# Designing a minibinder against the TrpR-like protein YerC/YecD

Target, YerC/YecD from the Terrabacteria group (possibly one domain of it): MEYKYKAMGEEINELYRAILKLNSIEECYKFFDDLCTINEIEAFGQRLEVAKLIDQKVTYQEIERRTGVSAATISKISKAYMYGPGGYKLIIEKLKD

Starting design, an 81-residue minibinder: SRERLKRIKKAYEKELKKAVKKAKKIKDEEQRSNAPAEIAVFIDYFQEKLEELAAEKDPADRMRILNQMENAVAKFKEAQQ

Predicted starting complex, target first:
């Protein structure tokens, strides 16, 4: 296995199957509101925004200015973007379709 | 293997030295470069993988970590071009 994911197991697989059943932004709002805290939802959205800016080669200083996200958090996202299993690149490309 | 790790470490050191030298030139000419932060992220990732490798005993997982380290050097080298 080329990449070992952080959390694996049948319960995690079932979570991903549930996510794959969502067919609209409204259904996403409903499910994630029940599943997550407001802080978790906001953090996920913010991480995706930062990853998109990194993909566009925006400077980290400018990302910090635009989003208010700390340099430490930007570095963590950059590490995942550059050296992770390619999840950010995958979804960013799909969002262009 | 011990020899593969030596080669990966050598490639890491080579690419790190190149990136640091280039970042010094960029800092002199362009003050808004990402190079220092990108170098820091690369060092952090590679050191994290060295620690994981040191603690890992399973041969398949050790091979996976070595692949990740080798890929990281390649990705960093590509990003610096």
């Amino acid at each position: 296995m080329e990449y070992k994911y952080k959390a694996m197991g049948e319960e995690i697989n079932e979570l991903y199957r549930a996510i794959l059943k969502l067919n609209s932004i409204e259904e996403c709002y409903k499910f994630f509101d029940d599943l997550c805290t407001i802080n978790e939802i906001e953090a996920f959205g913010q991480r995706l925004e930062v990853a998109k800016l990194i993909d566009q080669k925006v400077t980290y200083q400018e990302i910090e200015r635009r989003t208010g996200v700390s340099a430490a958090t930007i570095s963590k996202i950059s590490k995942a973007y550059m050296y992770g299993p390619g999840g950010y690149k995958l979804i960013i490309e799909k969002l262009k379709d | 293997s011990r020899e593969r790790l030596k080669r990966i470490k050598k490639a890491y050191e080579k690419e790190l030295k190149k990136a640091v030298k280039k970042a010094k030139k960029i800092k002199d000419e362009e003050q808004r470069s990402n190079a220092p932060a990108e170098i820091a992220v690369f060092i952090d990732y590679f050191q994290e993988k060295l620690e994981e490798l040191a603690a890992e005993k399973d041969p398949a997982d050790r091979m996976r970590i070595l692949n990740q380290m080798e890929n990281a050097v390649a990705k960093f080298k590509e990003a610096q071009q």

The site comprises target Tyr60 to Glu62, Ser75, Ser78, Lys79, Met82 and Tyr83 in helices, and target Glu2 to Lys4, Thr59 and Gly84 in loops. The binder meets it with helices 2 and 3.

All structures and outcomes here are computed, not measured. Each step makes one or more swaps in the reference, the best design so far. Residues belong to the binder unless marked as the target's.

## 1. R32Y

R32Y leaves predicted binding about the same. Arg32, in helix 2, hydrogen-bonds to target Gln61, whereas tyrosine only grazes target Thr59 and Gln61. The bond appears dispensable, but the swap is not kept.

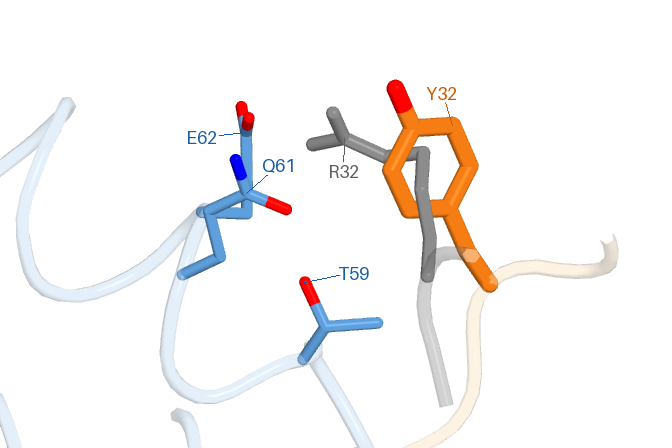
R32Y beside target Thr59, Gln61 and Glu62, with the old side chain in gray, the new in orange and target residues in blue. Throughout, dashed lines are the polar contacts of just the one model drawn; the text counts only contacts that most of the models share.

## 2. F42L + R64H + Q68K + F76W

This variant is predicted to bind worse. In helix 3, His64 keeps arginine's contact with target Lys4 but loses target Glu2. Lys68 gains packing on target Tyr3 and a hydrogen bond to the target Lys4 backbone, while Trp76 stays peripheral. Leu42, in helix 2, still meets target Tyr83, but losing the aromatic ring may outweigh the gains.

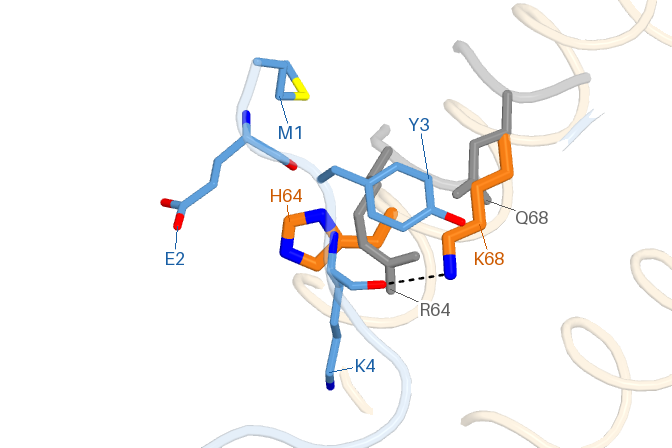
R64H and Q68K with target Met1, Glu2, Tyr3 and Lys4.

## 3. Q68W + N71R

The pair is predicted to be harmless, but no help. Trp68 lies against target Tyr3, Gly84 and Pro85, where glutamine made little contact, and Arg71 finds no lasting partner. Arg64 meanwhile leaves target Glu2 and Lys4, so helix 3 may simply trade one patch for another.

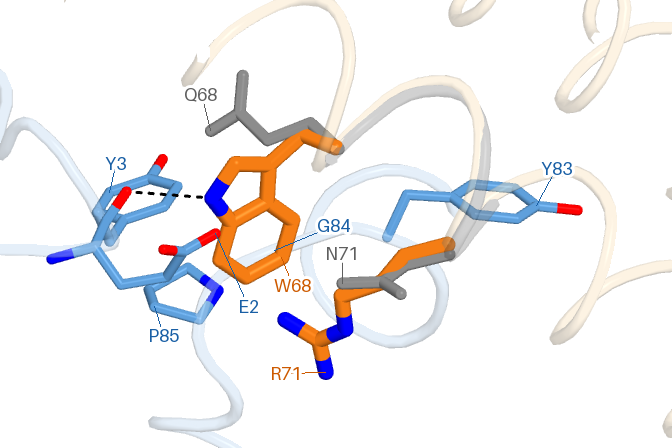
Q68W and N71R with target Glu2, Tyr3, Tyr83, Gly84 and Pro85.

## 4. E38M + M63L

Predicted binding is essentially unchanged. Met38, in helix 2, skims target Tyr60 just as glutamate did, and position 63 in helix 3 stays out of contact. The starting design remains the reference.

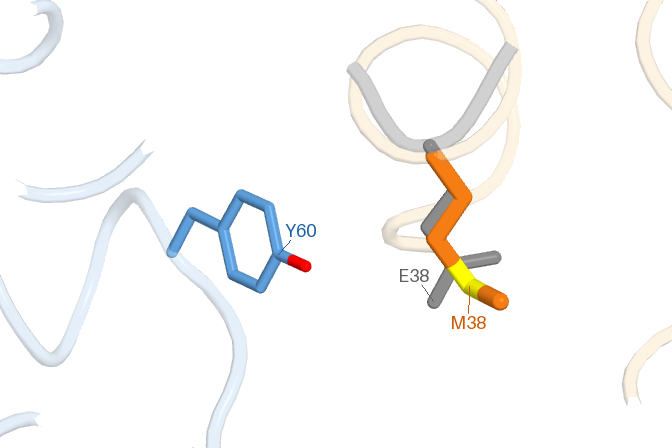
E38M near target Tyr60.

## 5. Y45W

Y45W is predicted to weaken binding. Both rings pack against target Lys79 and Tyr83 from helix 2, but with tryptophan present, Lys75 loses its contact with target Tyr83. The larger ring probably disturbs the fit around that tyrosine.

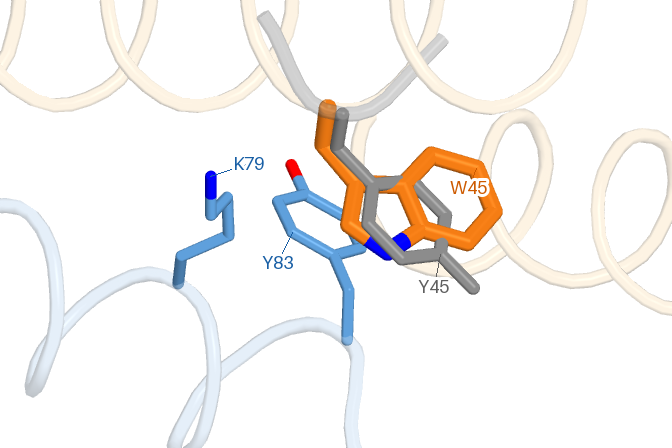
Y45W with target Lys79 and Tyr83.

## 6. F42V + N71K

This combination is computed to be unfavorable. Lys71 turns a marginal contact with target Glu2 into a salt bridge, and Val42 still touches target Tyr83. As in step 2, a polar gain accompanies the loss of Phe42, which suggests that a smaller aliphatic side chain covers the tyrosine less well.

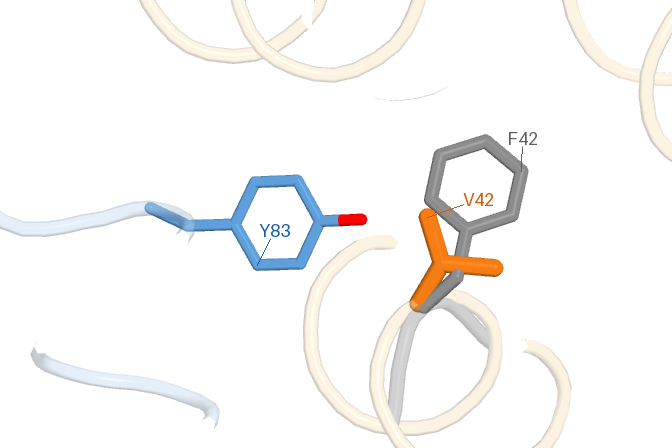
F42V beside target Tyr83.

## 7. S33K

S33K is predicted to bind better and becomes the reference. Ser33, in helix 2, had no lasting contact, and lysine only brushes target Gln61. Nearby Glu30, however, now packs on and hydrogen-bonds to target Thr59, despite nearing the like-charged target Glu62. Asn34 stops packing on target Tyr60, and Val41 on target Ser78. The benefit may come from this reseating of the helix.

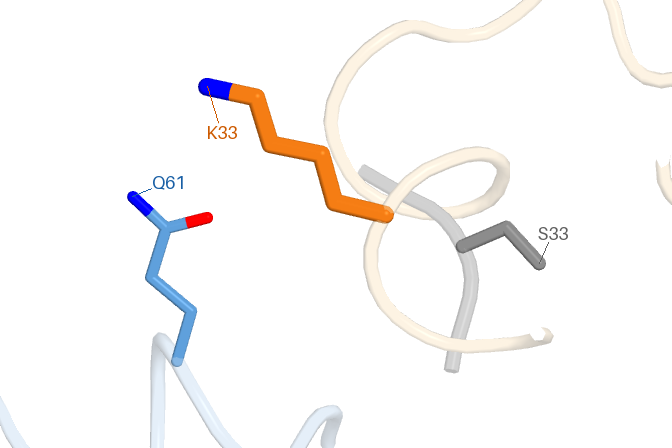
S33K near target Gln61, with the old binder overlaid on the new pose.

## 8. M63Q + N71D

Predicted binding is stronger, and both swaps are carried forward. Neither helix 3 position holds a contact with the target before or after, and the salt bridge from Asp61 to target Lys4 disappears. The contacts do not explain the gain.

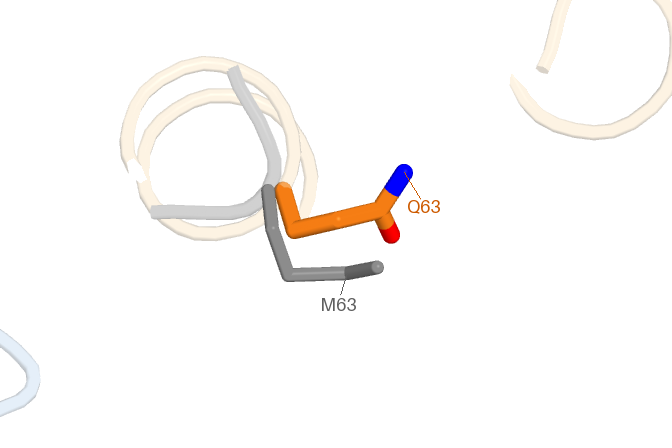
M63Q, with no target residue close enough to be drawn.

## 9. E30I + N34K

These swaps are predicted to weaken binding greatly, and no reliable pose emerges. In the reference, both helix 2 residues rest on target Thr59, with Glu30 hydrogen-bonded to it and Asn34 to the backbone of target Tyr60. Isoleucine cannot make such a side-chain bond, and lysine is probably too long to replace asparagine. Either could be responsible.

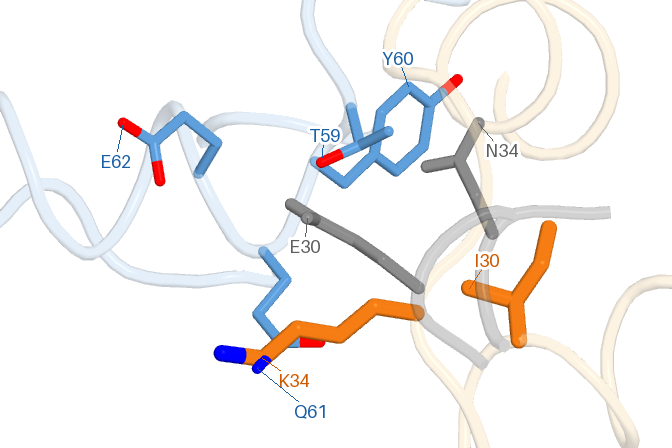
E30I and N34K laid onto the earlier design's pose, with target Thr59, Tyr60, Gln61 and Glu62.

## 10. E38D + V41N + F42L + E48F

Predicted binding is far weaker, and the binder cannot be placed with confidence. In the reference, Glu38 packs on target Tyr60, Val41 sits among target Tyr60, Ser75, Lys79 and Tyr83, Phe42 meets target Tyr83, and Glu48 pairs with target Lys79. Making the middle of helix 2 more polar while removing a ring and a salt bridge offers several plausible causes.

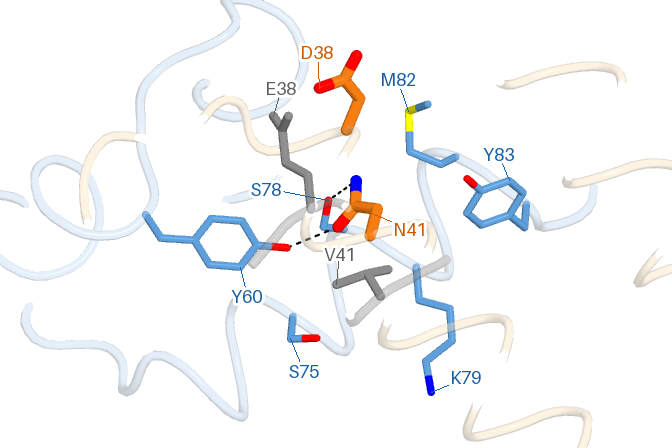
V41N and E38D with target Tyr60, Ser75, Ser78, Lys79, Met82 and Tyr83.

## 11. K75W

K75W is predicted to be very harmful. Lys75, in helix 3, lies against target Tyr83, and tryptophan extends that contact to target Met82. Asp61 regains its salt bridge, but Tyr45 loses a hydrogen bond that the reference makes to the target Tyr83 backbone. A rigid, bulky ring may crowd a spot that a flexible chain fits.

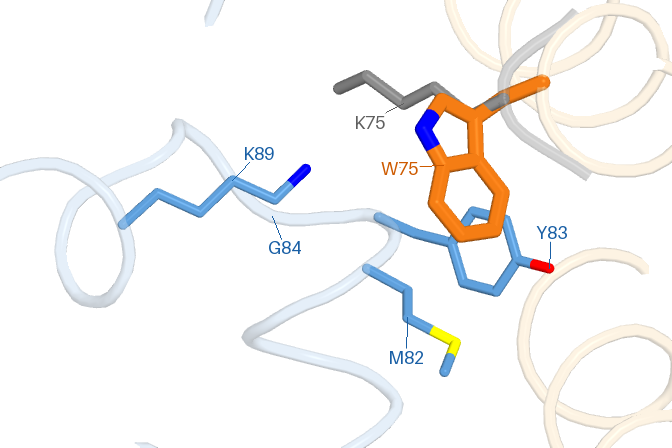
K75W with target Met82, Tyr83, Gly84 and Lys89.

## 12. R4L + V20T + E38M + A79S

The set is computed to be favorable, and all four swaps enter the reference. Positions 4 and 20, in helix 1, make no lasting target contact. Ser79, in helix 3, grazes target Met82 as alanine did, and Met38 touches target Tyr60 less than glutamate did. These contacts offer no explanation, and E38M was part of a neutral pair in step 4.

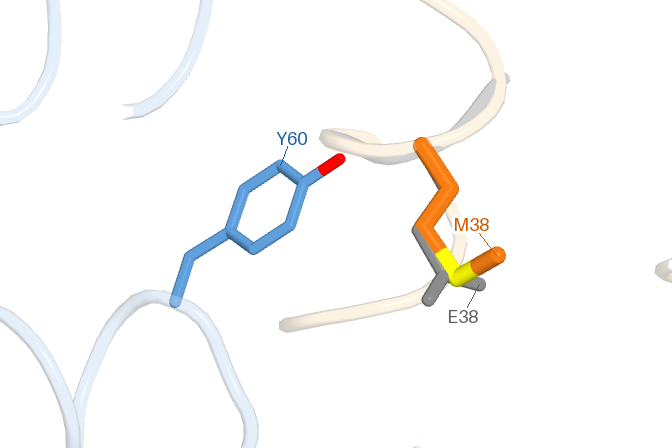
E38M beside target Tyr60.

## 13. K21A + A40D

The variant is predicted to bind about as well as the reference and is not kept. Position 21 in helix 1 and position 40 in helix 2 stay off the target. Val41 loses a contact with target Ser78, present again in the reference, at no evident cost.

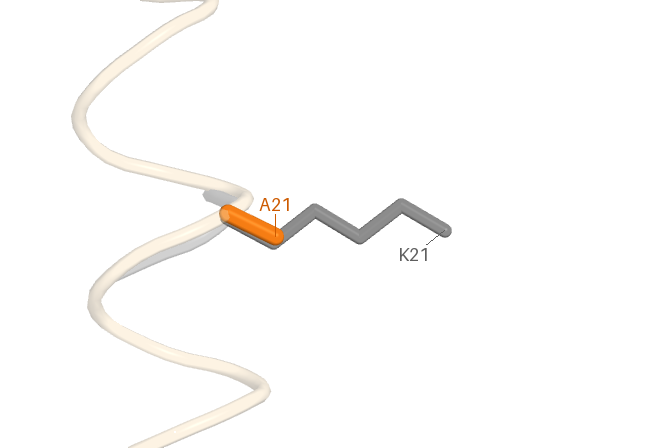
K21A, with no target residue near enough to be shown.

## 14. E30R + V41A + F42V + Y45R

This set is predicted to bind far worse, with no dependable pose. It reverses the charge of Glu30, the partner of target Thr59, and shrinks Val41 and Phe42. It also removes the Tyr45 ring, which packs on target Lys79 and Tyr83, and puts a positive charge near that lysine. Much of helix 2's grip is probably lost at once.

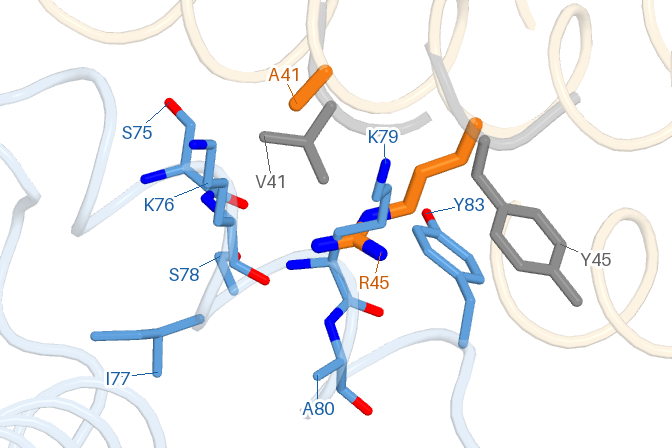
V41A and Y45R laid onto the earlier design's pose, with target Ser75 to Ala80 and Tyr83.

## 15. Q31L + A72V

The pair is computed to be strongly unfavorable. Position 31, in helix 2, only skims target Thr59 either way. Val72, in helix 3, meets target Tyr83 as alanine did, but Val41 loses target Tyr60 and Ser78, even as Gln68 gains a hydrogen bond to the target Glu2 backbone. The branched side chain at 72 may wedge the surfaces apart.

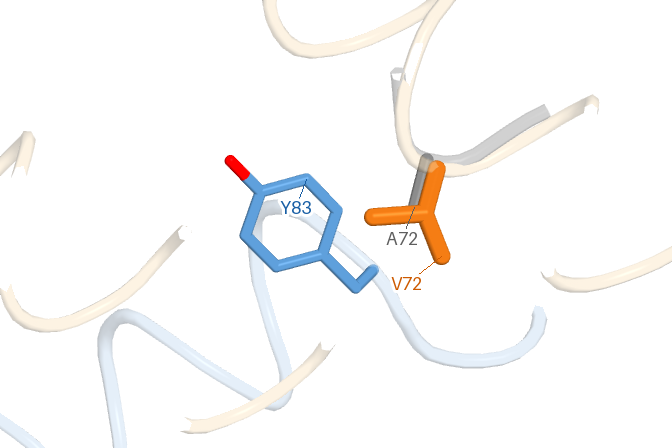
A72V against target Tyr83.

## 16. K57T + E78A

Predicted binding hardly changes, and the reference stands. Position 57 lies in a loop and 78 in helix 3, and neither engages the target before or after, consistent with their tolerating these swaps.

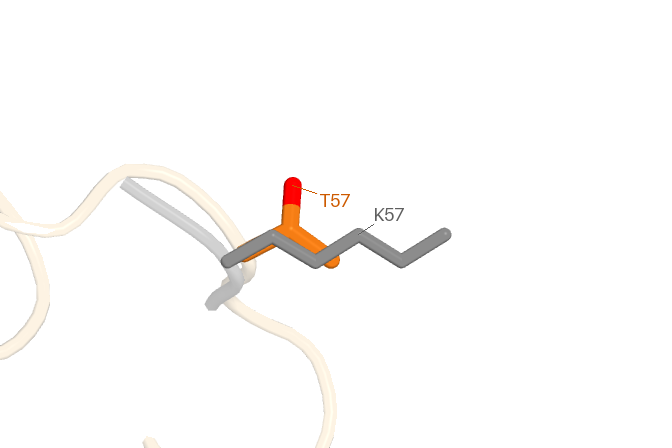
K57T, with no target residue within drawing range.

## 17. E30H + N34Y + R64W + A72I

Predicted binding is much weaker. His30 and Tyr34 contact target Lys57, giving up the hydrogen bonds to target Thr59 and Tyr60. Trp64 adds target Tyr3 to arginine's partners, Ile72 stays on target Tyr83, and Met38 reaches target Met82. Val41, however, loses target Ser75, Ser78 and Tyr83. The larger side chains seem to push helix 2 out of register.

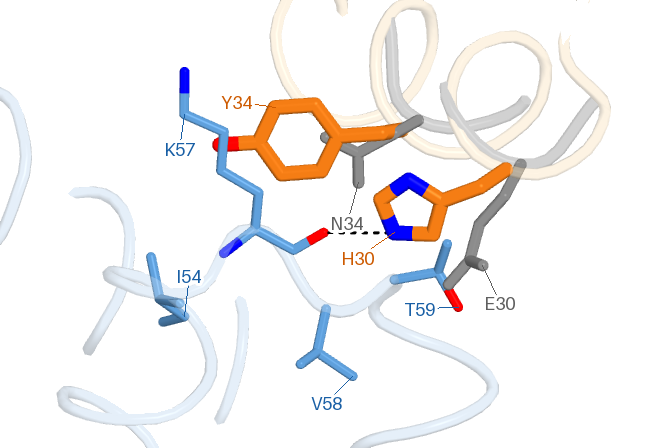
E30H and N34Y with target Ile54, Lys57, Val58 and Thr59, the old binder overlaid on the new pose.

## 18. F42V + A72G

These swaps are predicted to be harmful. Val42 touches target Met82 as well as Tyr83, but Gly72 hardly reaches the tyrosine and Val41 loses it. Trimming both side chains likely leaves that ring poorly enclosed, and glycine may also loosen helix 3.

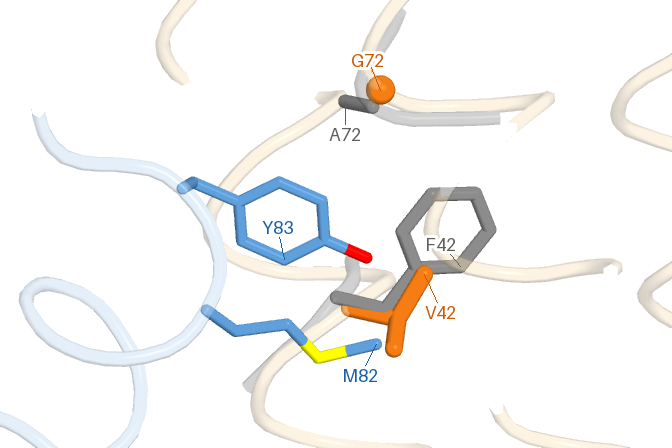
F42V and A72G with target Met82 and Tyr83.

## 19. V41D

V41D is predicted to bind far worse. Aspartate hydrogen-bonds to target Tyr60 and Ser75 but gives up valine's packing on target Ser78 and Tyr83. Asp44 loses its salt bridge to target Lys79, Tyr45 its packing there, and Glu30 its hydrogen bond to target Thr59. Burying a carboxylate probably costs more than the new bonds repay.

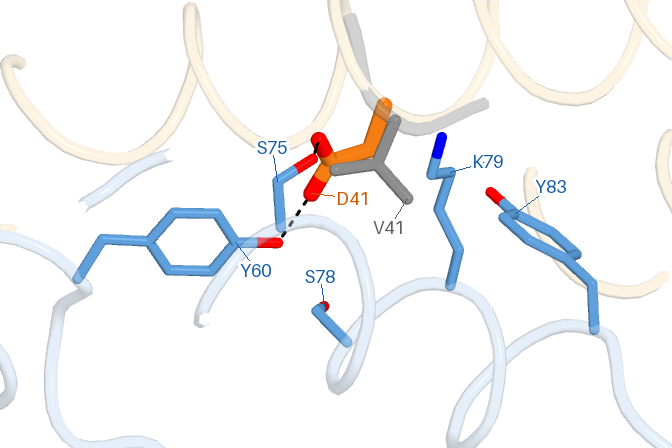
V41D among target Tyr60, Ser75, Ser78, Lys79 and Tyr83.

## The final design

The best design is the reference from step 12, carrying R4L + V20T + S33K + E38M + M63Q + N71D + A79S. It is predicted to bind far better than the starting design, and its interface is modelled with confidence.

Final sequence: SRELLKRIKKAYEKELKKATKKAKKIKDEEQRKNAPAMIAVFIDYFQEKLEELAAEKDPADRQRILNQMEDAVAKFKESQQ

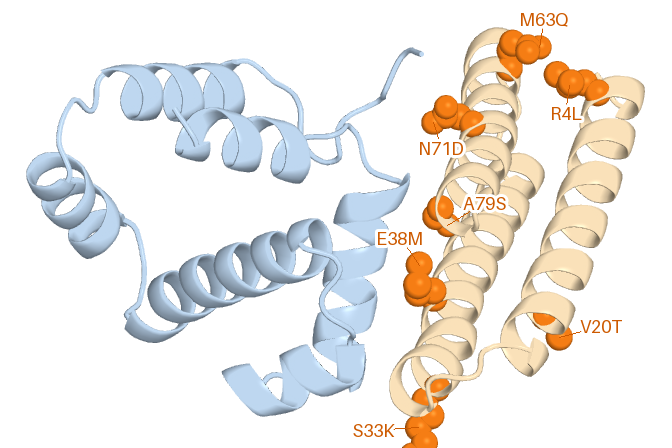
The whole final complex, with the target in pale blue, the binder in pale orange and side chains that differ from the start as orange spheres.

## What this target wants

The predictions favor a snug, largely nonpolar fit around target Tyr83. Val41 is central, also reaching target Tyr60, Ser75, Ser78 and Lys79. Around target Tyr83, they favor aromatic Phe42 and Tyr45, small Ala72 and flexible Lys75. Single swaps support this at 41, 45 and 75, while the evidence at 42 and 72 comes only from combinations.

Polar contacts flank this core. The favored designs keep Glu30 and Asn34 hydrogen-bonded to target Thr59 and the Tyr60 backbone, with Ala37 against that tyrosine, and acidic Asp44 and Glu48 paired with target Lys79. Lysine at 33 is predicted to help, probably indirectly. Asp61 and Arg64 reach the target's N-terminus, but contacts there appear less decisive.

The predictions argue against a negative charge at 41, tryptophan at 45 or 75, a smaller side chain at 42, a change of size at 72, and replacing Glu30 and Asn34 together. They give no reason to add contacts at the rim if doing so disturbs the packing around Val41 and target Tyr83.